Researcher: The target is a bacterial BrnT family toxin: MNCVWDPKKNRRNVARHGIAFEDAVKIFEGPTLEQVDERFDYGEVRVYAVGVVNGIEITVIYTDIPPGGRRIISAWRAERHEREAYWKSIR
The starting binder is a nanobody, numbered sequentially: QVQLVESGGGLVQPGGSLRLSCVASGFTFSNYWMNWFRQAPGKEREFVAGVNGPNGNTYYADSVKGRFTVSRDDAKNTVYLQMNSLKPEDTGVYYCKRVDIFSGEALWGQGTQVTVSS

The predicted pose of the binder on its target:
Amino acid sequence: MNCVWDPKKNRRNVARHGIAFEDAVKIFEGPTLEQVDERFDYGEVRVYAVGVVNGIEITVIYTDIPPGGRRIISAWRAERHEREAYWKSIR
Amino acid sequence: QVQLVESGGGLVQPGGSLRLSCVASGFTFSNYWMNWFRQAPGKEREFVAGVNGPNGNTYYADSVKGRFTVSRDDAKNTVYLQMNSLKPEDTGVYYCKRVDIFSGEALWGQGTQVTVSS
């Protein structure tokens, strides 16, 4: 699974959230809770994915890039409601 | 109205098979992870299997790996649970569940009874 991103967005994400996209995409190596975000029309399909890297719950926002790729848009340490949703889905 | 309706439960002998269905309505089914849970008498509900909508990936409780297969048909708004090599400890009410990441709320179906007994 190929993940790509804009280096400028990655640097901004580090400044804002303390998380590099290189680390965040490791959530896809394990179980993820994913949901298409229908709350707003972004002009593209945006997916929220919650997973775990080294014991830390991380939320990643991405859009699909056919064929088989993901463009990473944002990532942050999962908020309480996102962590709760993740663990509700598998516990 | 948003709802989940399970079907396909029944009485089966150990070693047998059943296929459960859960039909969803009132929301965009393909956007959501769909889950199966079960509840044995006197026990809490426990996770069985789940399938993601966006990527189609599947996840299983250790107790059912290799015996159960979860799948989905987005055109029919349906998630399935194929249960093979059934054991008495698989007995319980099986529920379909959707969790919404943004609200944190869970939607449950009414359940379908599975009984594995000689």

Modeller: Every structure and outcome here comes from prediction, with no binding measured.

Researcher: Binder Phe102 rests against target Gln35, Asp37, Arg39 and Tyr48, and Gly104's backbone hydrogen-bonds to target Lys88. What would you anticipate from Phe102Ser with Gly104Phe?

Modeller: A large predicted decline, with no reliable placement. Losing one ring may empty a broad contact, while adding the other may crowd the target's helix.

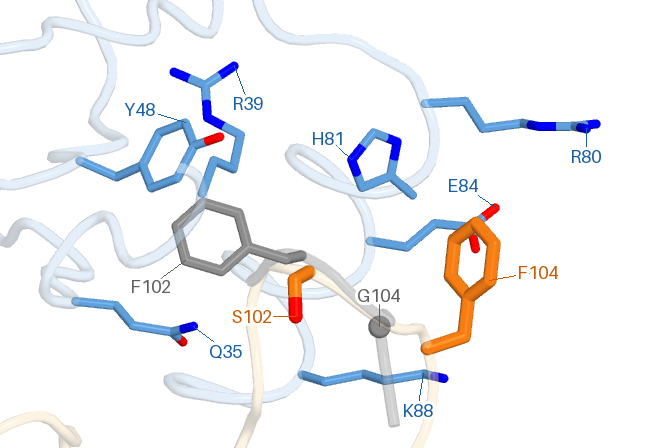
Phe102Ser and Gly104Phe near target Gln35, Tyr48 and Lys88, with old side chains gray, new ones orange and target residues blue. Dashes in these pictures mark polar contacts in a single prediction; a bond that most other predictions lack is treated as absent in the text.

Researcher: Binder Val99 touches target Ala85 and Lys88. Ile101 lies against target Leu33, Glu34, Gln35 and Tyr48, with a backbone bond to Gln35. Would Val99Ile with Ile101Lys bind less well?

Modeller: Yes, far less well in the prediction, which finds no convincing pose. Burying lysine's charge beside target Leu33 may be costly.

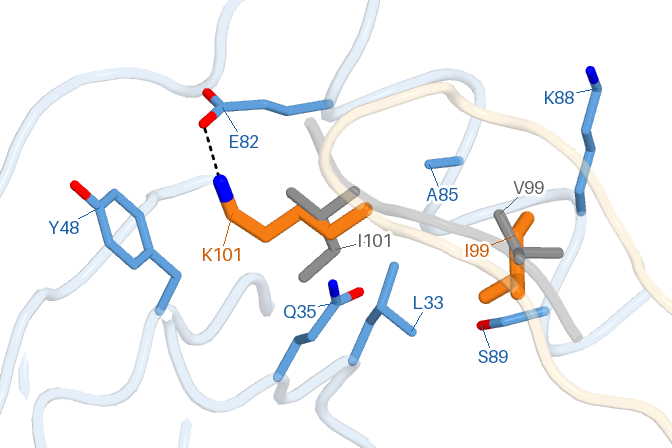
Val99Ile and Ile101Lys near target Leu33, Tyr48 and Ala85.

Researcher: Binder Trp33 touches target Thr32, Leu33, Ser89 and Ile90, and Pro54 touches target Glu34, Gln35 and Val47. Do Trp33Phe, Pro54Ile and Ile101Val make the binder stickier?

Modeller: Yes, predicted to be stickier, and this becomes the baseline. Phe33 keeps target Leu33, Ser89 and Ile90, Ile54 keeps Glu34 and Val47, and Val101 reaches Glu82 but leaves Glu34 and Tyr48. The smaller ring may seat better, though no change is isolated.

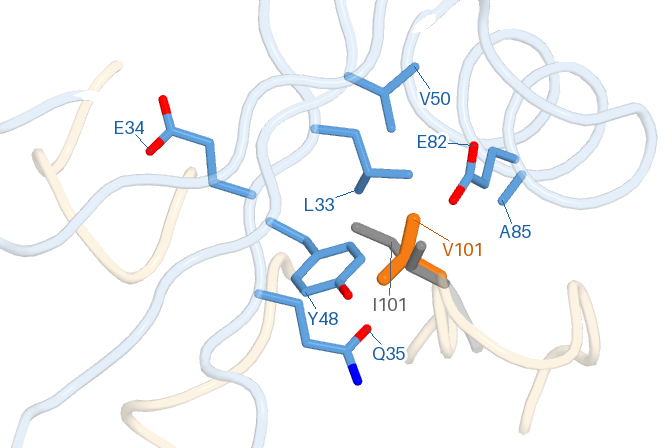
Ile101Val near target Leu33, Gln35 and Glu82.

Researcher: Binder Tyr59 touches target Pro31, and Gly104 now only grazes the target's helix. With Tyr59Val and Gly104Ala, does it hold on more tightly?

Modeller: Seemingly yes, by prediction, so both enter the baseline. Val59 still meets target Pro31. Ala104 nestles against target His81, Glu84 and Ala85 and restores the backbone bond to Lys88. Its methyl may fill a small gap.

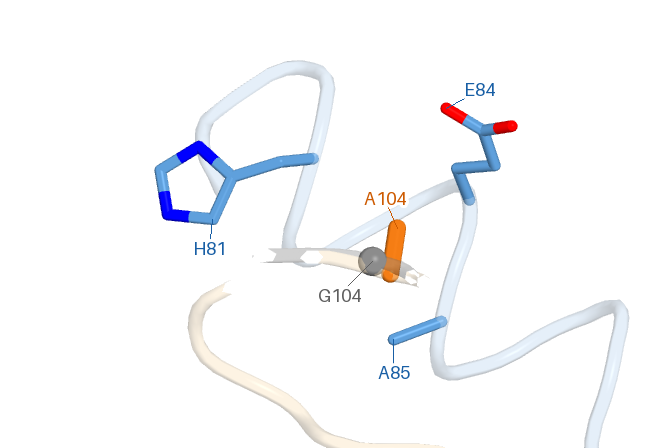
Gly104Ala near target His81, Glu84 and Ala85.

Researcher: Binder Asn31 hydrogen-bonds to target Glu38 and pairs backbones with Val36. Ile54 touches target Val36 and Val47, and Val59 touches Pro31. Would Asn31Lys, Ile54Val and Val59Tyr make it better?

Modeller: Probably not; the prediction looks worse. Val54 meets target Glu34 and Val47, and Tyr59 bonds to the backbone of target Thr32. Lys31, however, loses the hydrogen bond to Glu38, which an opposite charge may not make up for.

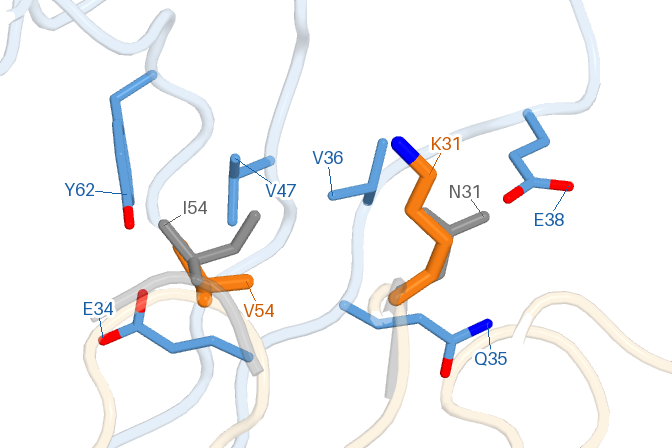
Asn31Lys and Ile54Val near target Val36, Glu38 and Val47.

Researcher: Binder Tyr32 touches target Gln35, Asn35 touches target Ser89, and Lys97 bonds to the backbone of target Lys88. Do Tyr32His, Asn35Ser and Lys97Arg help or hurt?

Modeller: They hurt badly in the model. His32 gains a bond to target Gln35 and Arg97 keeps the Lys88 bond, but Ser35 hardly reaches Ser89. Binder Asn31, Asn52 and Asn55 lose bonds to the target's Glu34–Val36 strand, suggesting the fit shifts.

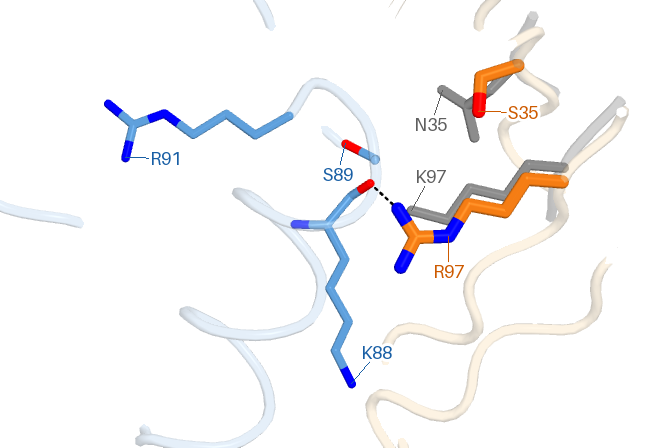
Lys97Arg and Asn35Ser near target Lys88, Ser89 and Arg91.

Researcher: Binder Ile54 touches target Val36 and Val47, and Val101 touches target Leu33 and Gln35. What would you anticipate from reverting both, with Ile54Pro and Val101Ile?

Modeller: A predicted improvement, giving a new baseline. Pro54 meets target Glu34 and Val47, and Ile101 regains target Glu34 and Tyr48, perhaps filling the site more fully. This hints that Phe33 drove the earlier gain.

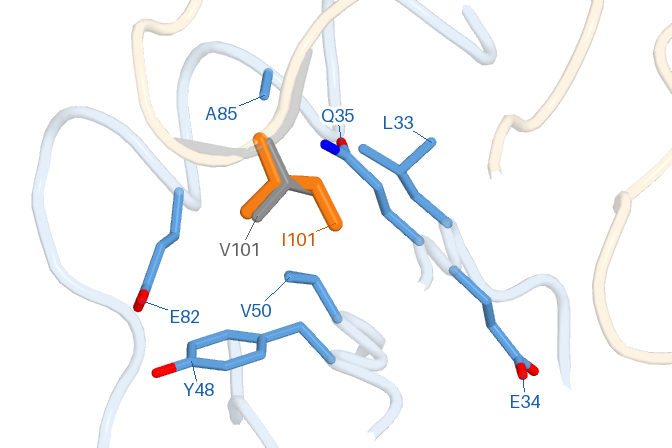
Val101Ile near target Leu33, Glu34 and Tyr48.

Researcher: Binder Asn55 bonds to target Glu34, while Ile101 and Phe102 share target Gln35 and Tyr48. Would Asn55His, Ile101Ser and Phe102Ser bind less well than the baseline?

Modeller: Yes, much less well, as modelled. His55 turns to target Asp64, Gly68 and Arg70. Ser101 adds a bond to target Gln35 but loses Leu33, and Ser102 merely brushes target His81. New polar bonds apparently cannot replace the lost hydrophobic bulk.

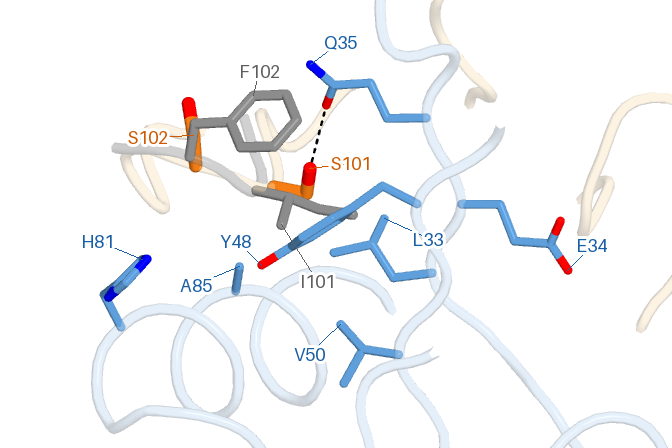
Ile101Ser and Phe102Ser near target Leu33, Gln35 and Tyr48.

Researcher: Binder Tyr32 and Ile101 both lean on target Gln35. Do Tyr32Ser and Ile101Trp make it stickier?

Modeller: No, the prediction is far less sticky. Ser32 has no lasting contact. Trp101 extends to target Ala49, Val50, Thr59 and Glu82, but binder Asn31 loses its backbone pairing with target Val36. The large ring may wedge the partners out of alignment.

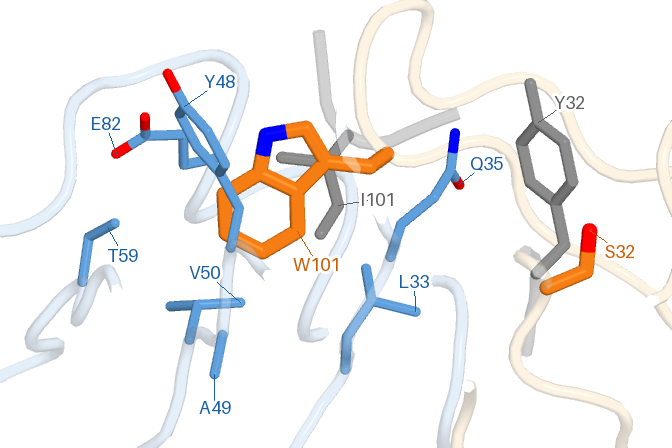
Ile101Trp and Tyr32Ser near target Gln35, Tyr48 and Val50.

Researcher: Binder Phe33 touches target Leu33 and Ser89, and Asp100 bonds to target Gln35. Does Phe33Tyr with Asp100Ala hold on more tightly?

Modeller: Seemingly not; its predicted grip loosens greatly. Tyr33 adds a bond to the backbone of target Ser89, but Ala100 cannot keep the side-chain bond to Gln35. That loss may outweigh the gain.

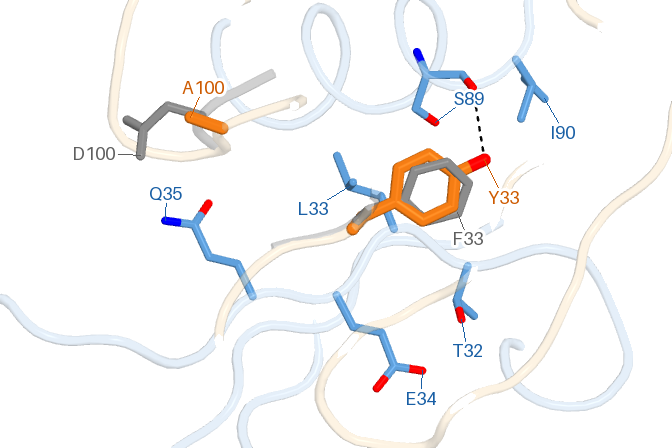
Phe33Tyr and Asp100Ala near target Leu33, Gln35 and Ser89.

Researcher: Binder Asn52 bonds to the backbone of target Thr32 and Glu34, and Val99 touches target Ala85 and Lys88. Would Asn52Tyr with Val99Tyr make it better?

Modeller: Probably not; it looks far worse in the model. Tyr52 trades those bonds for contact with target Leu33 and a bond to Ser89's backbone, and Tyr99 keeps only Ala85. Both sites probably suit compact residues.

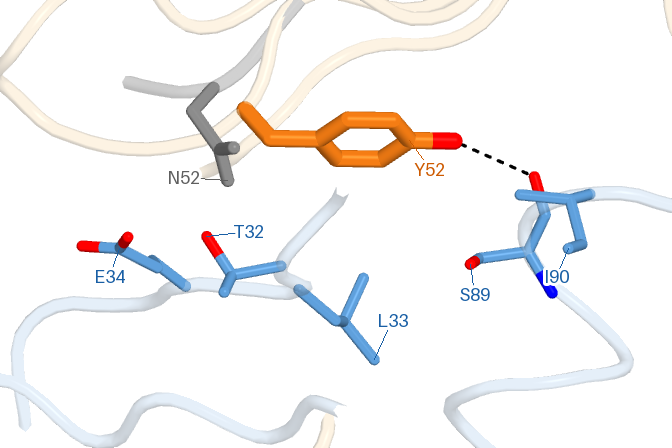
Asn52Tyr near target Thr32, Glu34 and Ser89.

Researcher: Binder Ile101 sits between target Leu33 and Tyr48, and Ala104 touches target His81 and Glu84. Do Ile101Thr and Ala104Asp help or hurt?

Modeller: They hurt severely in the prediction, leaving the pose uncertain. Threonine puts a hydroxyl into a greasy spot, and aspartate may repel target Glu84.

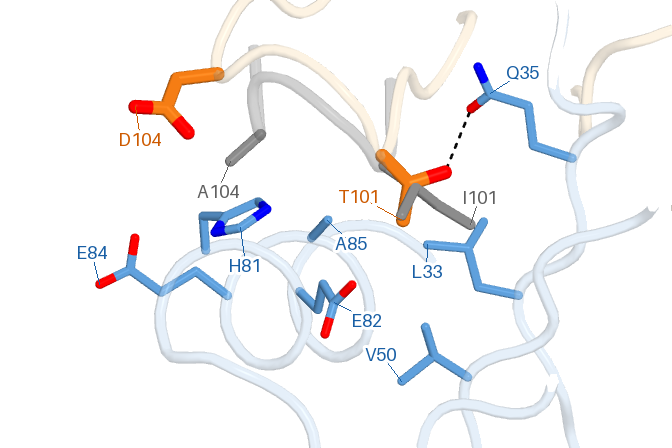
Ile101Thr and Ala104Asp near target Leu33, His81 and Glu84.

Researcher: Binder Val99, Ile101 and Phe102 span target Ala85, Leu33 and Tyr48. What would you anticipate from Val99Gln, Ile101His and Phe102Tyr?

Modeller: A steep predicted decline, without a dependable pose. Each adds polarity to a hydrophobic part of CDR3, probably making it costlier to bury.

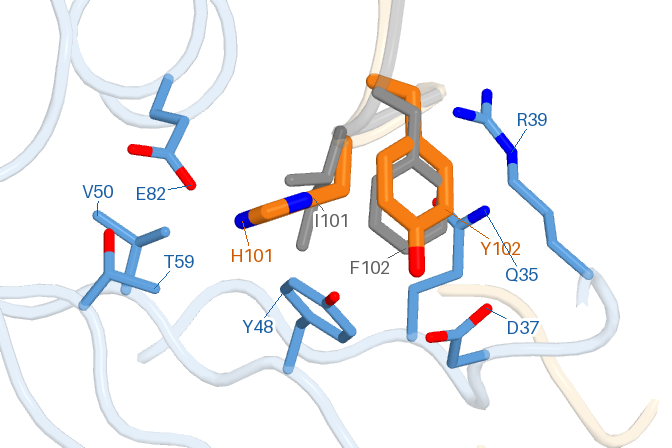
Ile101His and Phe102Tyr near target Gln35, Arg39 and Tyr48.

Researcher: Binder Tyr32, Asp100 and Ile101 all contact target Gln35. Would Tyr32Glu, Asp100Gly and Ile101Leu bind less well?

Modeller: Yes, far less well, by prediction, and no pose is trustworthy. Removing the ring and the aspartate probably strips support from target Gln35, and glycine may slacken the loop.

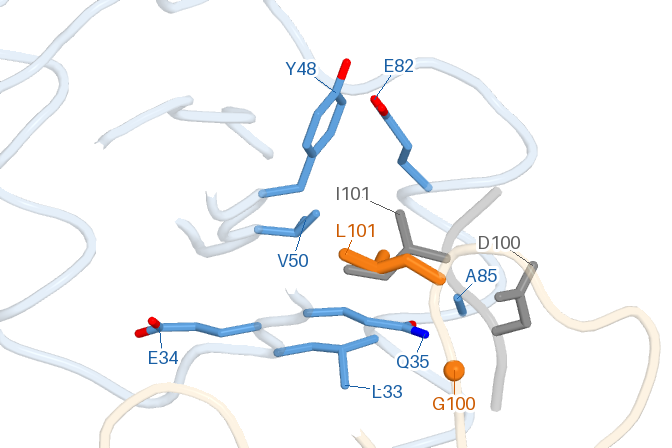
Ile101Leu and Asp100Gly near target Leu33, Gln35 and Tyr48.

Researcher: Binder Val99 touches target Ala85 and Lys88, and Ile101 touches target Leu33, Glu34, Gln35 and Tyr48. Do Val99Phe and Ile101Leu make it stickier?

Modeller: No, much less sticky in the model. Phe99 loses target Lys88. Leu101 keeps target Gln35 but exchanges the others for Val50 and Glu82. Shape seems to matter as well as hydrophobicity.

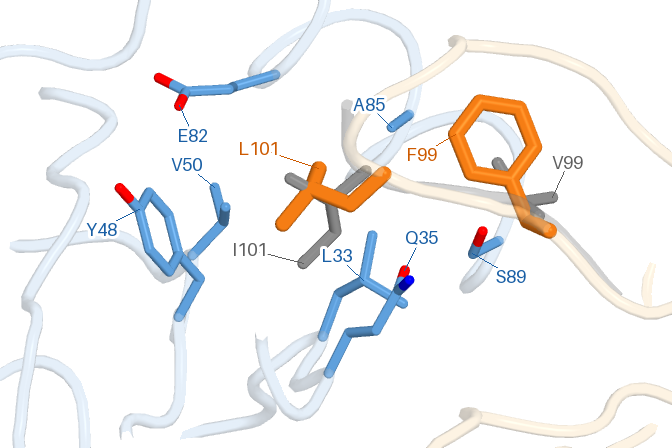
Ile101Leu and Val99Phe near target Leu33, Val50 and Ala85.

Researcher: Binder Tyr32 touches target Gln35, and Pro54 touches target Glu34 and Val47. Does Tyr32Ser with Pro54Glu hold on more tightly?

Modeller: Seemingly not; the modelled grip loosens. Ser32 only skims the strand, Glu54 finds no stable partner, and binder Asn31 loses its bonds to target Val36 and Glu38. Repulsion from target Glu34 could contribute.

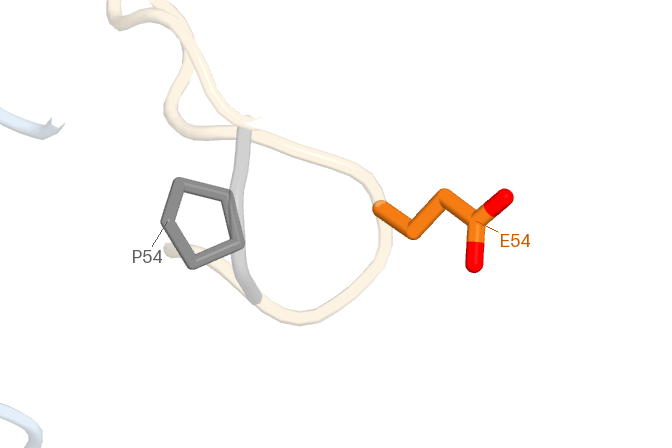
Pro54Glu, with the old binder overlaid on the new pose and no target residue close enough to draw.

Researcher: Binder Thr28 and Asn31 bond to target Glu38, and Asn55 bonds to target Glu34. Would Thr28Tyr, Asn31Val and Asn55Gln make it better?

Modeller: Probably not; the prediction looks much worse. Tyr28 scarcely reaches target Glu38, Val31 loses steady contact, and Gln55 moves to target Arg70. These glutamates seem to suit short hydrogen-bond donors.

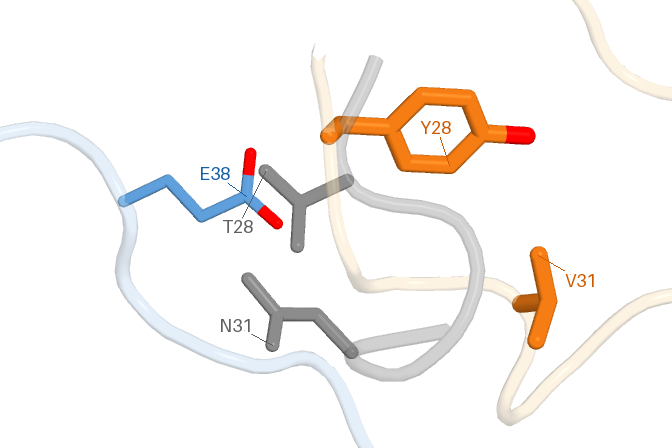
Asn31Val and Thr28Tyr near target Glu38, with the old binder overlaid on the new pose.

Researcher: Which design comes out best, and what does this target want?

Modeller: The baseline from step seven, carrying Trp33Phe, Tyr59Val and Gly104Ala, is predicted to bind far better than the start, with a confidently modelled interface: QVQLVESGGGLVQPGGSLRLSCVASGFTFSNYFMNWFRQAPGKEREFVAGVNGPNGNTVYADSVKGRFTVSRDDAKNTVYLQMNSLKPEDTGVYYCKRVDIFSAEALWGQGTQVTVSS

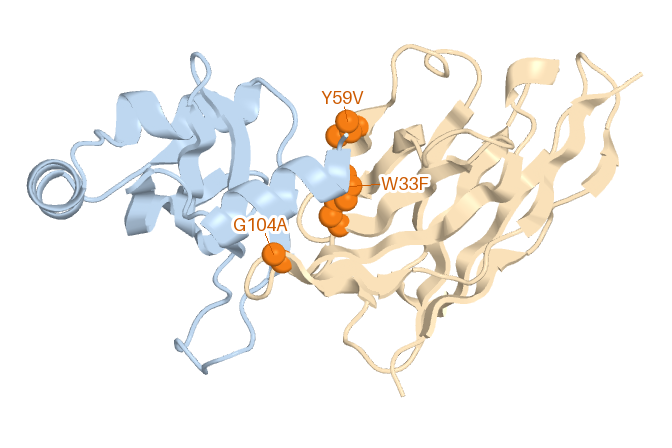
The final complex, with the target pale blue, the binder pale orange and side chains differing from the start as orange spheres.

Modeller: Changes always come in groups, so individual preferences are inferences. The predictions favor a hydrophobic CDR3 core, with binder Ile101 and Phe102 against target Gln35 and Tyr48, and compact Val99 and Ala104 against the target's helix. Binder Tyr32 and Asp100 also support target Gln35, Phe33 covers target Leu33 and Ser89, and Lys97 bonds to target Lys88's backbone.

Along the target's strand, they favor short polar side chains: binder Thr28 and Asn31 for target Glu38, and binder Asn52 and Asn55 for target Glu34. Nonpolar Pro54 and Val59 suit target Val47 and Pro31. They disfavor polar or oversized residues at binder positions 99 and 101, bulk or negative charge at 104, loss of the rings at 32 and 102, and new contacts gained at the expense of hydrogen bonds to that strand.